# Mutations in an antibody Fv directed at the SH2 domain of SH3 domain-binding protein 2

The antibody covered a stretch of β-strands and adjoining loops on the SH2 domain of mouse SH3 domain-binding protein 2. This surface was rich in lysine and arginine, with exposed aromatic side chains near a loop bearing serine and threonine.

Target sequence: VFVNTTESCEVERLFKATDPRGEPQDGLYCIRNSSTKSGKVLVVWDESSNKVRNYRIFEKDSKFYLEGEVLFASVGSMVEHYHTHVLPSHQSLLLRHPY

Starting Fv: VH: QITLKESGPTLVKPTQTLTLTCTFSGFSIATNPVDVSWIRQPPGKALEWLASILVDDRKYNNPSLKSRLTVTKDTSKNQVVLTMTNMDPVDTATYYCAREPMLFENNGPFAVWGQGTLVTVSS VL: DIQMTQSPSSLSTSVGDRVTITCRASQGISDALAWYQQKPGKAPKLLIYAANILQSGVASRFSGSGSGTDFTFTISSLQPEDVATYFCQQGDSIPLTFGQGTKLEIK

Backbone model:
Amino acid sequence: VFVNTTESCEVERLFKATDPRGEPQDGLYCIRNSSTKSGKVLVVWDESSNKVRNYRIFEKDSKFYLEGEVLFASVGSMVEHYHTHVLPSHQSLLLRHPY
Amino acid sequence: QITLKESGPTLVKPTQTLTLTCTFSGFSIATNPVDVSWIRQPPGKALEWLASILVDDRKYNNPSLKSRLTVTKDTSKNQVVLTMTNMDPVDTATYYCAREPMLFENNGPFAVWGQGTLVTVSS
Amino acid sequence: DIQMTQSPSSLSTSVGDRVTITCRASQGISDALAWYQQKPGKAPKLLIYAANILQSGVASRFSGSGSGTDFTFTISSLQPEDVATYFCQQGDSIPLTFGQGTKLEIK
Repeated sequence: VFVNTTESCEVERLFKATDPRGEPQDGLYCIRNSSTKSGKVLVVWDESSNKVRNYRIFEKDSKFYLEGEVLFASVGSMVEHYHTHVLPSHQSLLLRHPY
Repeated sequence: QITLKESGPTLVKPTQTLTLTCTFSGFSIATNPVDVSWIRQPPGKALEWLASILVDDRKYNNPSLKSRLTVTKDTSKNQVVLTMTNMDPVDTATYYCAREPMLFENNGPFAVWGQGTLVTVSS
Repeated sequence: DIQMTQSPSSLSTSVGDRVTITCRASQGISDALAWYQQKPGKAPKLLIYAANILQSGVASRFSGSGSGTDFTFTISSLQPEDVATYFCQQGDSIPLTFGQGTKLEIK
């Protein structure tokens, strides 16, 4: 699931390439390093908006999170959680398909 | 409720060093992740980004002002401090501190701003 | 540096009219674009971020669209309280840069 690029536009291109019409599956996701911020970014295809969403992954005291109310012992457990729970600031977006 | 407030001198003479302090209320920068930026606006002109300090203390300065700017974070005082050397009348502006929303990677957007402080540089 | 070019520079229209303001980036910025409202003597107020996401507490008559280099900000039905200067900001690359603004007035 990890992609070796720091560029949002490169991941968006990679996601669009998964479908002949440039319409990736909703909830297609990967993780990349950030070029402009500390740490890593969870990238998710949001079909309803026809674009990627770039969530920052925070680490504090050996815990990981997207927003400070829900903490995880690992990035892996965080990803597993969002397979069944809607991502922050969204009505229906889940992690469905690893890239 | 999170608020930011700029404090410091409102009148500075040319060549002096300006020090501005941004104080957070309702939010601990020691325990919560935050990226903070300083932005200025000369009277009647566009906003100009000056500097940012990130959650891991990485710092970015506007290249056009690079050697004049220092930004620091004092988590024990809940403050972020901007120092700008060698002030000139063209630096007269309202100075703002602002925080980025911390959910998405984008630089900015700035959802929470201080009220701003006008700094006049005059001999 | 990424230059942000806004148009028009000023606009005068009637209450109830649709307002459209455009912002062009000198190079691709994906969706890293925000729109602000600023009234005289006040700090900017964020209206829209990530090109098309409405900030919490902002009226639904405000909207944004675009990706890459060309972006549009729309007020669907102008209200008296919308008299202000509006400007865009790119968040893709350091230094962060702002548009020069569009001054919106009511006829």

Every structure and every effect on binding was computed rather than measured. Residues were numbered sequentially along each chain, not by an antibody scheme. Each candidate was built on the running best and compared with it, and its mutations were carried forward only where stated.

## Heavy-chain L103F

Heavy-chain L103, in CDR-H3, lay against target Y55 and P88 and shared a backbone hydrogen bond with target R56. It would seem that L103F left predicted affinity lower. Phenylalanine kept these contacts and also reached target E67 and S89, but heavy-chain T31 lost its bond to target K60. The larger ring may have fitted at the expense of contacts elsewhere.

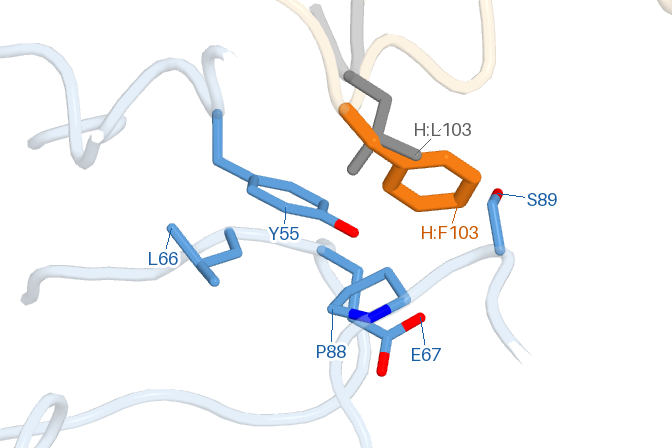
Heavy-chain L103F, with the old side chain in gray, the new one in orange, and target Y55, L66, E67, P88 and S89 in blue. Here and below, any dashes link polar atoms that lie close in one sampled model; the description keeps to bonds found in a majority of the models.

## Heavy-chain P33L/L103T/N107M

Heavy-chain P33 rested on target F58 and L103 on target Y55 and P88, while N107 grazed target T36 and K37. The mutations rendered the Fv a less potent binder in the prediction. L33 added target Y65, whereas T103 lost target P88 and M107 merely brushed target K37. Reduced hydrophobic cover at position 103 was a plausible cause, though it was not isolated.

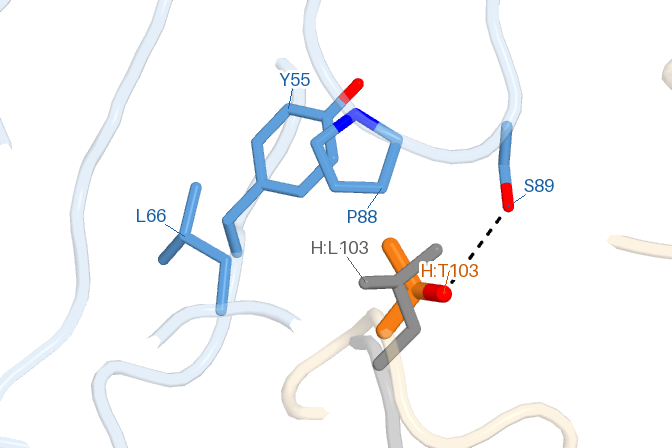
Heavy-chain L103T with target Y55, L66, P88 and S89.

## Heavy-chain P33F/V55P and light-chain D92Q

Heavy-chain P33 sat on target F58, heavy-chain V55 skimmed target S38 and R56, and light-chain D92 skimmed target T36. The computed outcome was a less stable complex. F33 leaned on target K60 instead of F58, and neither P55 nor Q92 held a lasting contact. Leaving the target's aromatic ring may have contributed.

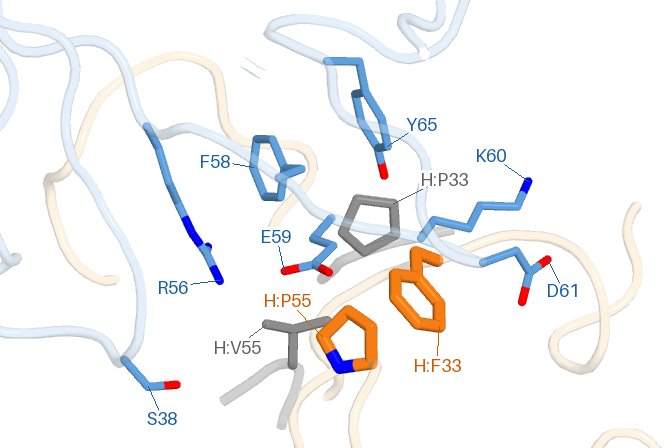
Heavy-chain P33F/V55P with target S38, R56, F58, K60 and Y65.

## Heavy-chain L54I/D56S/F104R

Heavy-chain L54 lay against target K37, D56 hydrogen-bonded to target S38, and F104 rested on target Y55. These mutations appeared to leave predicted affinity far lower. The Fv could not be placed reliably, so its new contacts were unknown. Removing an acid and adding an arginine probably suited this basic surface poorly.

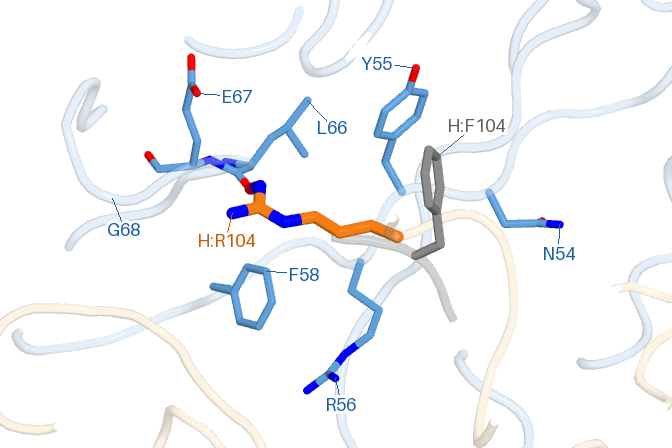
Heavy-chain F104R with target N54, Y55, R56 and F58.

## Heavy-chain A30S/M102A/G108R

Of these heavy-chain residues, only M102 had a steady partner, target F58. The mutations made the modelled binding less potent. A102 still met target F58, S30 grazed target K60, and R108 found no partner. The smaller side chain at 102 or the added positive charge could have been responsible.

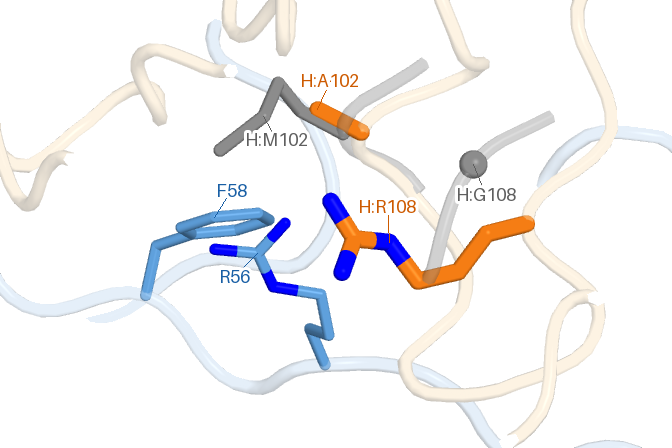
Heavy-chain M102A/G108R with target R56 and F58.

## Heavy-chain D56Q/E100A/M102F

Heavy-chain D56 bonded to target S38, E100 formed a salt bridge with target K37, and M102 touched target F58. The predicted result was a greatly destabilized complex. No dependable binding arrangement emerged. The loss of acids facing a basic site offered one explanation, and crowding by the new ring another.

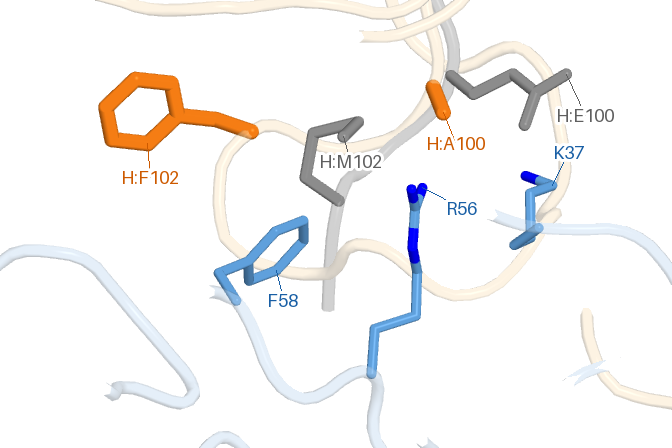
Heavy-chain E100A/M102F, laid onto the earlier design's pose, with target K37, R56 and F58.

## Heavy-chain V55E/Y60R and light-chain I94Y

Heavy-chain V55 only brushed target S38 and R56, as heavy-chain Y60 did target T36, and light-chain I94 had no steady contact. It would seem that the mutations left predicted affinity higher, and the candidate became the running best. E55 hydrogen-bonded to target S38 and formed a salt bridge with target R56, while R60 and Y94 lightly touched target T36 and K37, respectively. The new charge pair suited the site, but no single mutation could be credited.

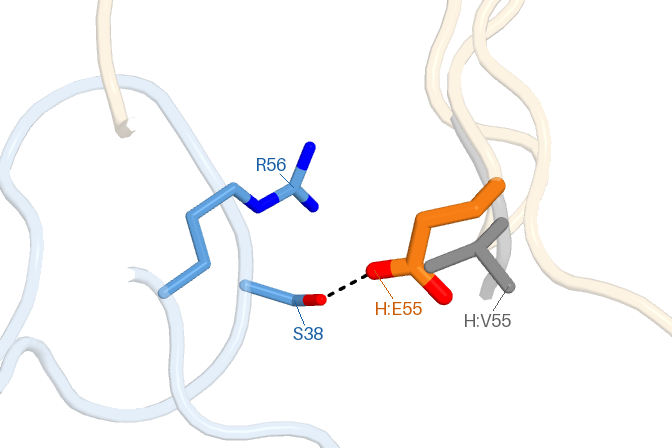
Heavy-chain V55E with target S38 and R56.

## Heavy-chain N106D/G108N and light-chain D92S

Heavy-chain N106 grazed target K37, while heavy-chain G108 and light-chain D92 had no lasting partners. The mutations rendered the Fv more potent in predicted binding, and all were carried forward. D106 settled against target N54 with a hydrogen bond, N108 bonded to target K37, and S92 remained unengaged. Heavy-chain E105 also gained a bond to target T36, suggesting that a fuller polar network around CDR-H3 helped.

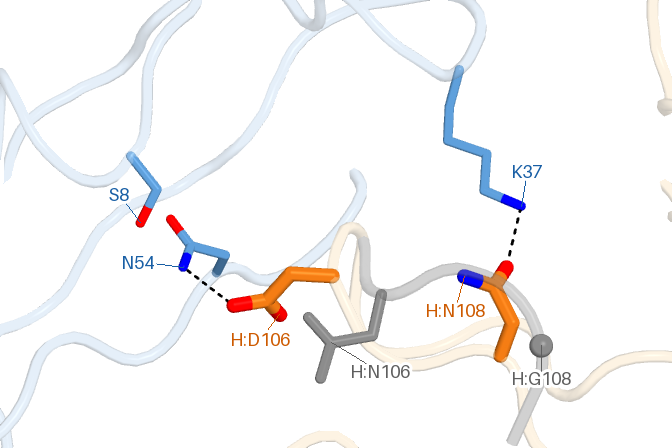
Heavy-chain N106D/G108N with target S8, K37 and N54.

## Light-chain Q55H

Light-chain Q55, in CDR-L2, made no sustained contact with the target. Q55H left the computed stability of the complex about the same and was not retained. Histidine found no partner either, which probably explained the indifference.

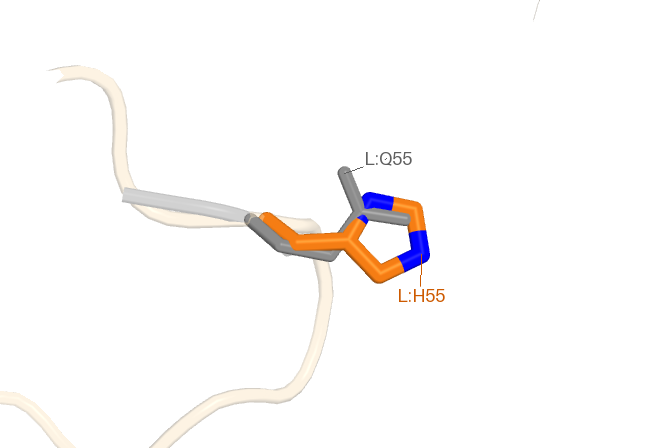
Light-chain Q55H, with no target residue near enough to be drawn.

## Heavy-chain D35E/E55N/D106N

Heavy-chain D35 formed salt bridges with target K37 and R56, E55 bonded to target S38, and D106 bonded to target N54. Predicted affinity appeared lower after these mutations. E35 kept the bridges, but N55 disengaged and N106 turned from target N54 to target S35 and T36. Reduced negative charge or the longer side chain at 35 may have been the cost.

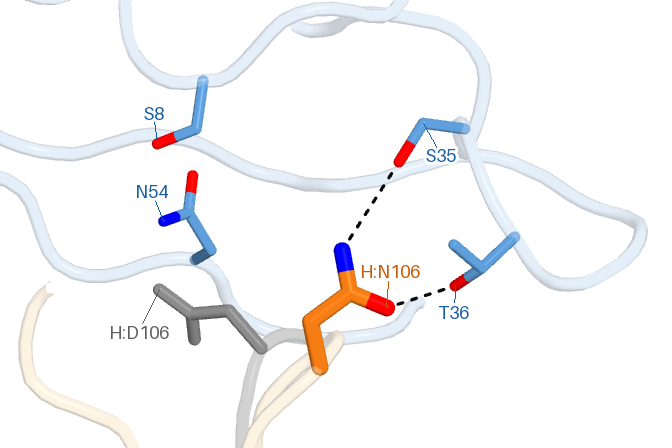
Heavy-chain D106N with target S8, S35, T36 and N54.

## Heavy-chain P33Y/F104S/N108R

In the running best, heavy-chain P33 nestled against target F58, K60 and Y65, F104 lay on target R53 and Y55, and N108 bonded to target K37. The mutations rendered the Fv far less potent at binding, by prediction. Its position on the target became uncertain. Bulk at 33, lost aromatic packing at 104 and repulsion between R108 and target K37 were all possible causes.

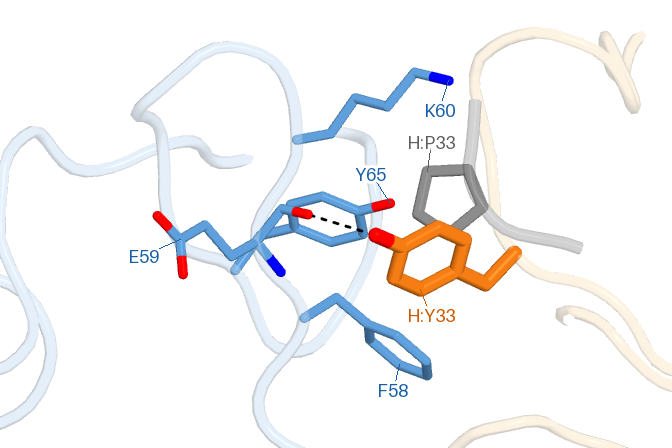
Heavy-chain P33Y with target F58, E59, K60 and Y65.

## Heavy-chain L103V/E105K and light-chain D31E

Heavy-chain L103 covered target Y55 and P88, while E105 formed a salt bridge with target R32 and hydrogen bonds with target S34 and T36. Light-chain D31 paired with target K51 and R53. The modelled outcome was severe destabilization, with no trustworthy placement of the Fv. Charge reversal beside target R32 seemed the likeliest cause, although it was not tested alone.

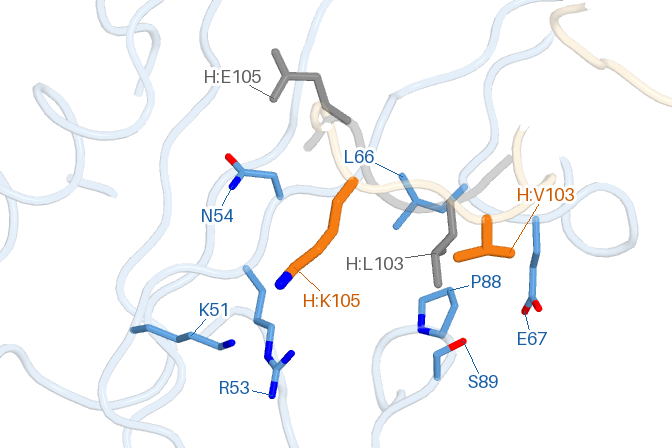
Heavy-chain L103V/E105K with target K51, R53, N54, L66 and P88.

## Heavy-chain R58S/E105Q/D106A

Heavy-chain R58 lay along target K37 and bonded to its backbone, E105 paired with target R32, and D106 bonded to target N54. It would seem that these mutations left predicted affinity much lower. The Fv shifted, the bridge to target R32 vanished, and the new side chains made only glancing contacts. Since glutamine resembles glutamate in shape, the charge at 105 may have mattered, though the accompanying mutations also removed bonds.

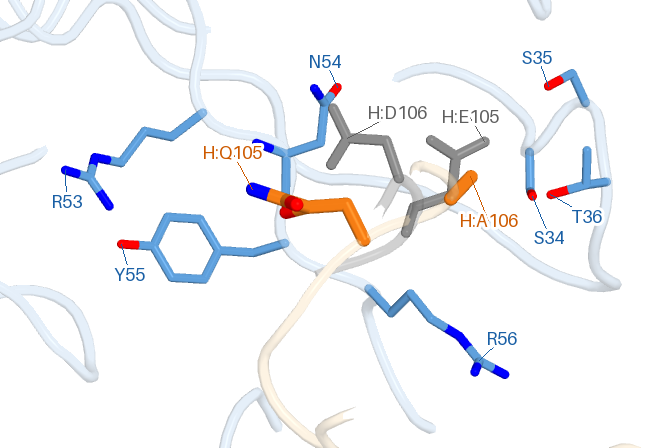
Heavy-chain E105Q/D106A with target S34, T36, R53, N54 and R56.

## Heavy-chain R58Y

Heavy-chain R58, in CDR-H2, held target K37 through packing and a hydrogen bond to its backbone. R58Y alone made the predicted binding less potent. Tyrosine kept no steady contact, suggesting that its rigid ring could not reproduce arginine's flexible reach to the target loop.

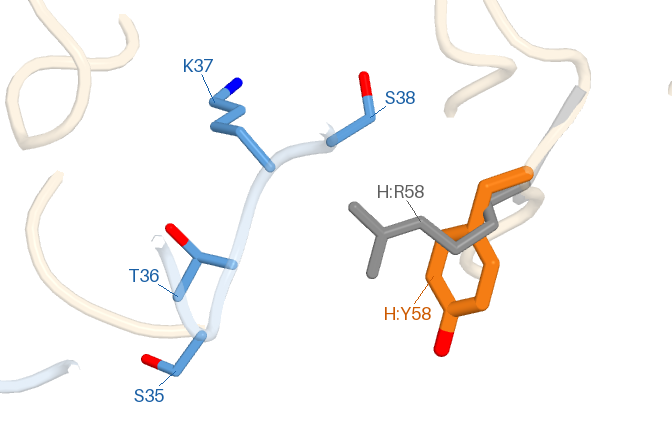
Heavy-chain R58Y with target S35, T36, K37 and S38.

## Heavy-chain P101L

Heavy-chain P101 lay in CDR-H3 without engaging the target. The computed outcome of P101L was a more stable complex, and this candidate became the running best. Leucine made no steady target contact either, so the contacts did not explain the gain. Release of proline's backbone constraint was one possibility.

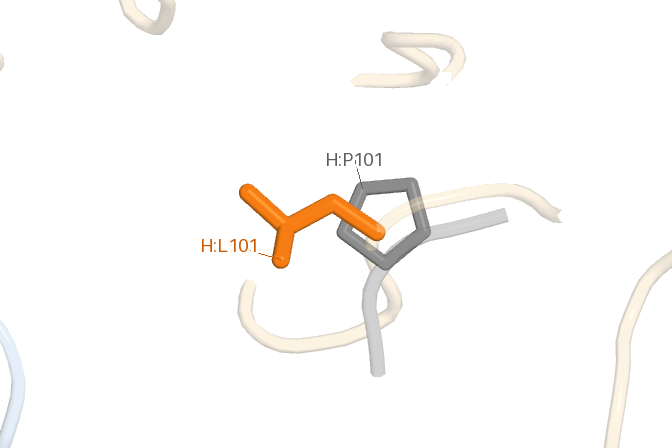
Heavy-chain P101L, with no target residue near enough to be drawn.

## Heavy-chain M102I/L103N and light-chain D31T

Heavy-chain M102 rested on target F58 and L103 on target Y55 and P88, while light-chain D31 bridged target K51 and R53. The mutations appeared to leave expected affinity far lower. I102 lost its contact, N103 retained only the backbone bond to target R56, and light-chain T31 touched target K51 without any salt bridge. Hydrophobic and electrostatic losses probably compounded one another.

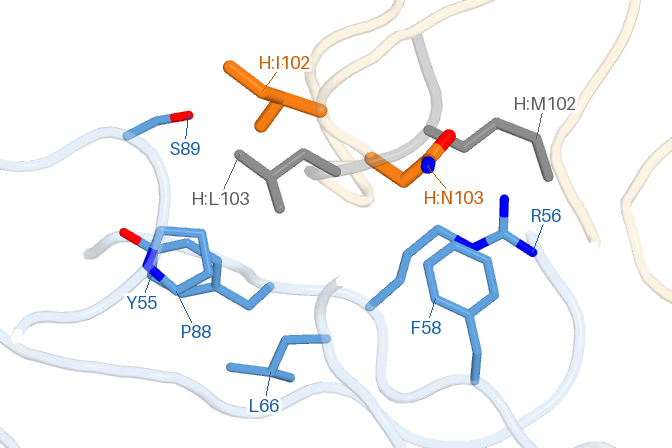
Heavy-chain M102I/L103N with target Y55, R56, F58 and P88.

## Heavy-chain E55N

Heavy-chain E55 hydrogen-bonded to target S38 and formed a salt bridge with target R56. E55N rendered the Fv neither clearly more nor less potent in predicted binding, and glutamate was retained. Asparagine only grazed target S38, while heavy-chain M102 gained contact with target R56. The bridge thus seemed dispensable, and the earlier decline with D35E/E55N/D106N more likely involved the other mutations.

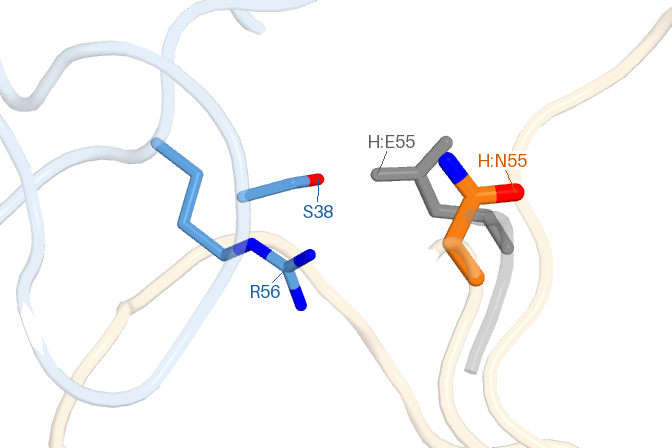
Heavy-chain E55N with target S38 and R56.

## Heavy-chain E55V/L101P and light-chain Y94I

These mutations restored starting residues. Heavy-chain E55 had engaged target S38 and R56, heavy-chain L101 had no steady partner, and light-chain Y94 had brushed target K37. The predicted result was a destabilized complex. V55 kept only faint contacts, P101 and I94 had none that lasted, and heavy-chain F104 slipped off target R53. Given the single mutations already tried at 55 and 101, the returning proline was a plausible contributor.

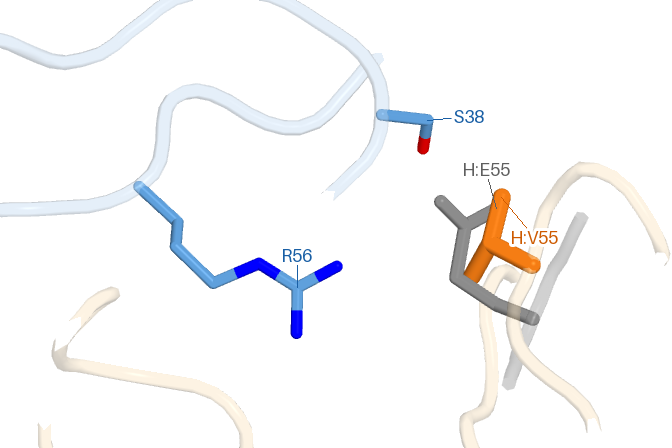
Heavy-chain E55V with target S38 and R56.

## Heavy-chain V55E/Y60R/P101L/N106D/G108N and light-chain D92S/I94Y

The best design overall was the candidate completed by heavy-chain P101L. Its predicted binding was far better than that of the starting Fv, and its interface was modelled with confidence.

Final Fv: VH: QITLKESGPTLVKPTQTLTLTCTFSGFSIATNPVDVSWIRQPPGKALEWLASILEDDRKRNNPSLKSRLTVTKDTSKNQVVLTMTNMDPVDTATYYCARELMLFEDNNPFAVWGQGTLVTVSS VL: DIQMTQSPSSLSTSVGDRVTITCRASQGISDALAWYQQKPGKAPKLLIYAANILQSGVASRFSGSGSGTDFTFTISSLQPEDVATYFCQQGSSYPLTFGQGTKLEIK

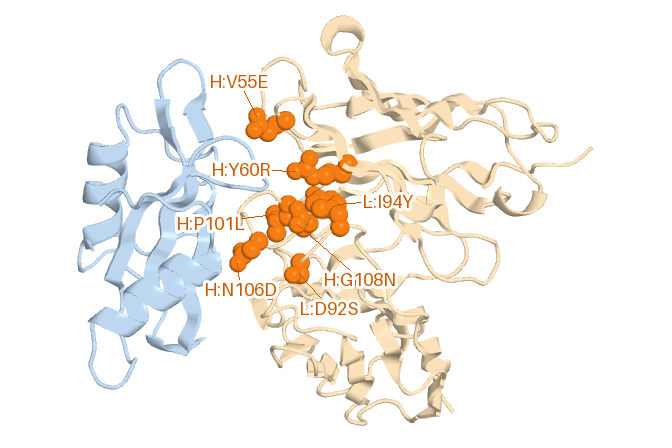
The final complex, with the target in pale blue, the Fv in pale orange, and side chains that differ from the start as orange spheres.

## What the predictions favored

The predictions favored acidic side chains facing the target's basic residues. Heavy-chain E105 paired with target R32, heavy-chain D35 with target K37 and R56, and light-chain D31 with target K51 and R53. Hydrogen bonds extended this network, from heavy-chain D106 to target N54 and from heavy-chain N108 to target K37. Not every salt bridge was needed, since heavy-chain position 55 accepted asparagine about as well as glutamate.

They also favored nonpolar cover for the target's aromatic residues, with heavy-chain P33 and M102 on target F58, and heavy-chain L103 and F104 on target Y55. Single heavy-chain mutations supported leucine over phenylalanine at 103, arginine over tyrosine at 58, and leucine over proline at 101, despite the lack of a steady target contact there. The other preferences rested on combined mutations and were less certain.

On this evidence, the changes to avoid were neutralizing or reversing the CDR-H3 acids, placing arginine at heavy-chain 104 or 108, enlarging heavy-chain P33, and making heavy-chain 103 or 104 polar. Positive charge was accommodated in CDR-H2, at heavy-chain R58 and R60, but every candidate that added it to CDR-H3 was predicted to bind less well.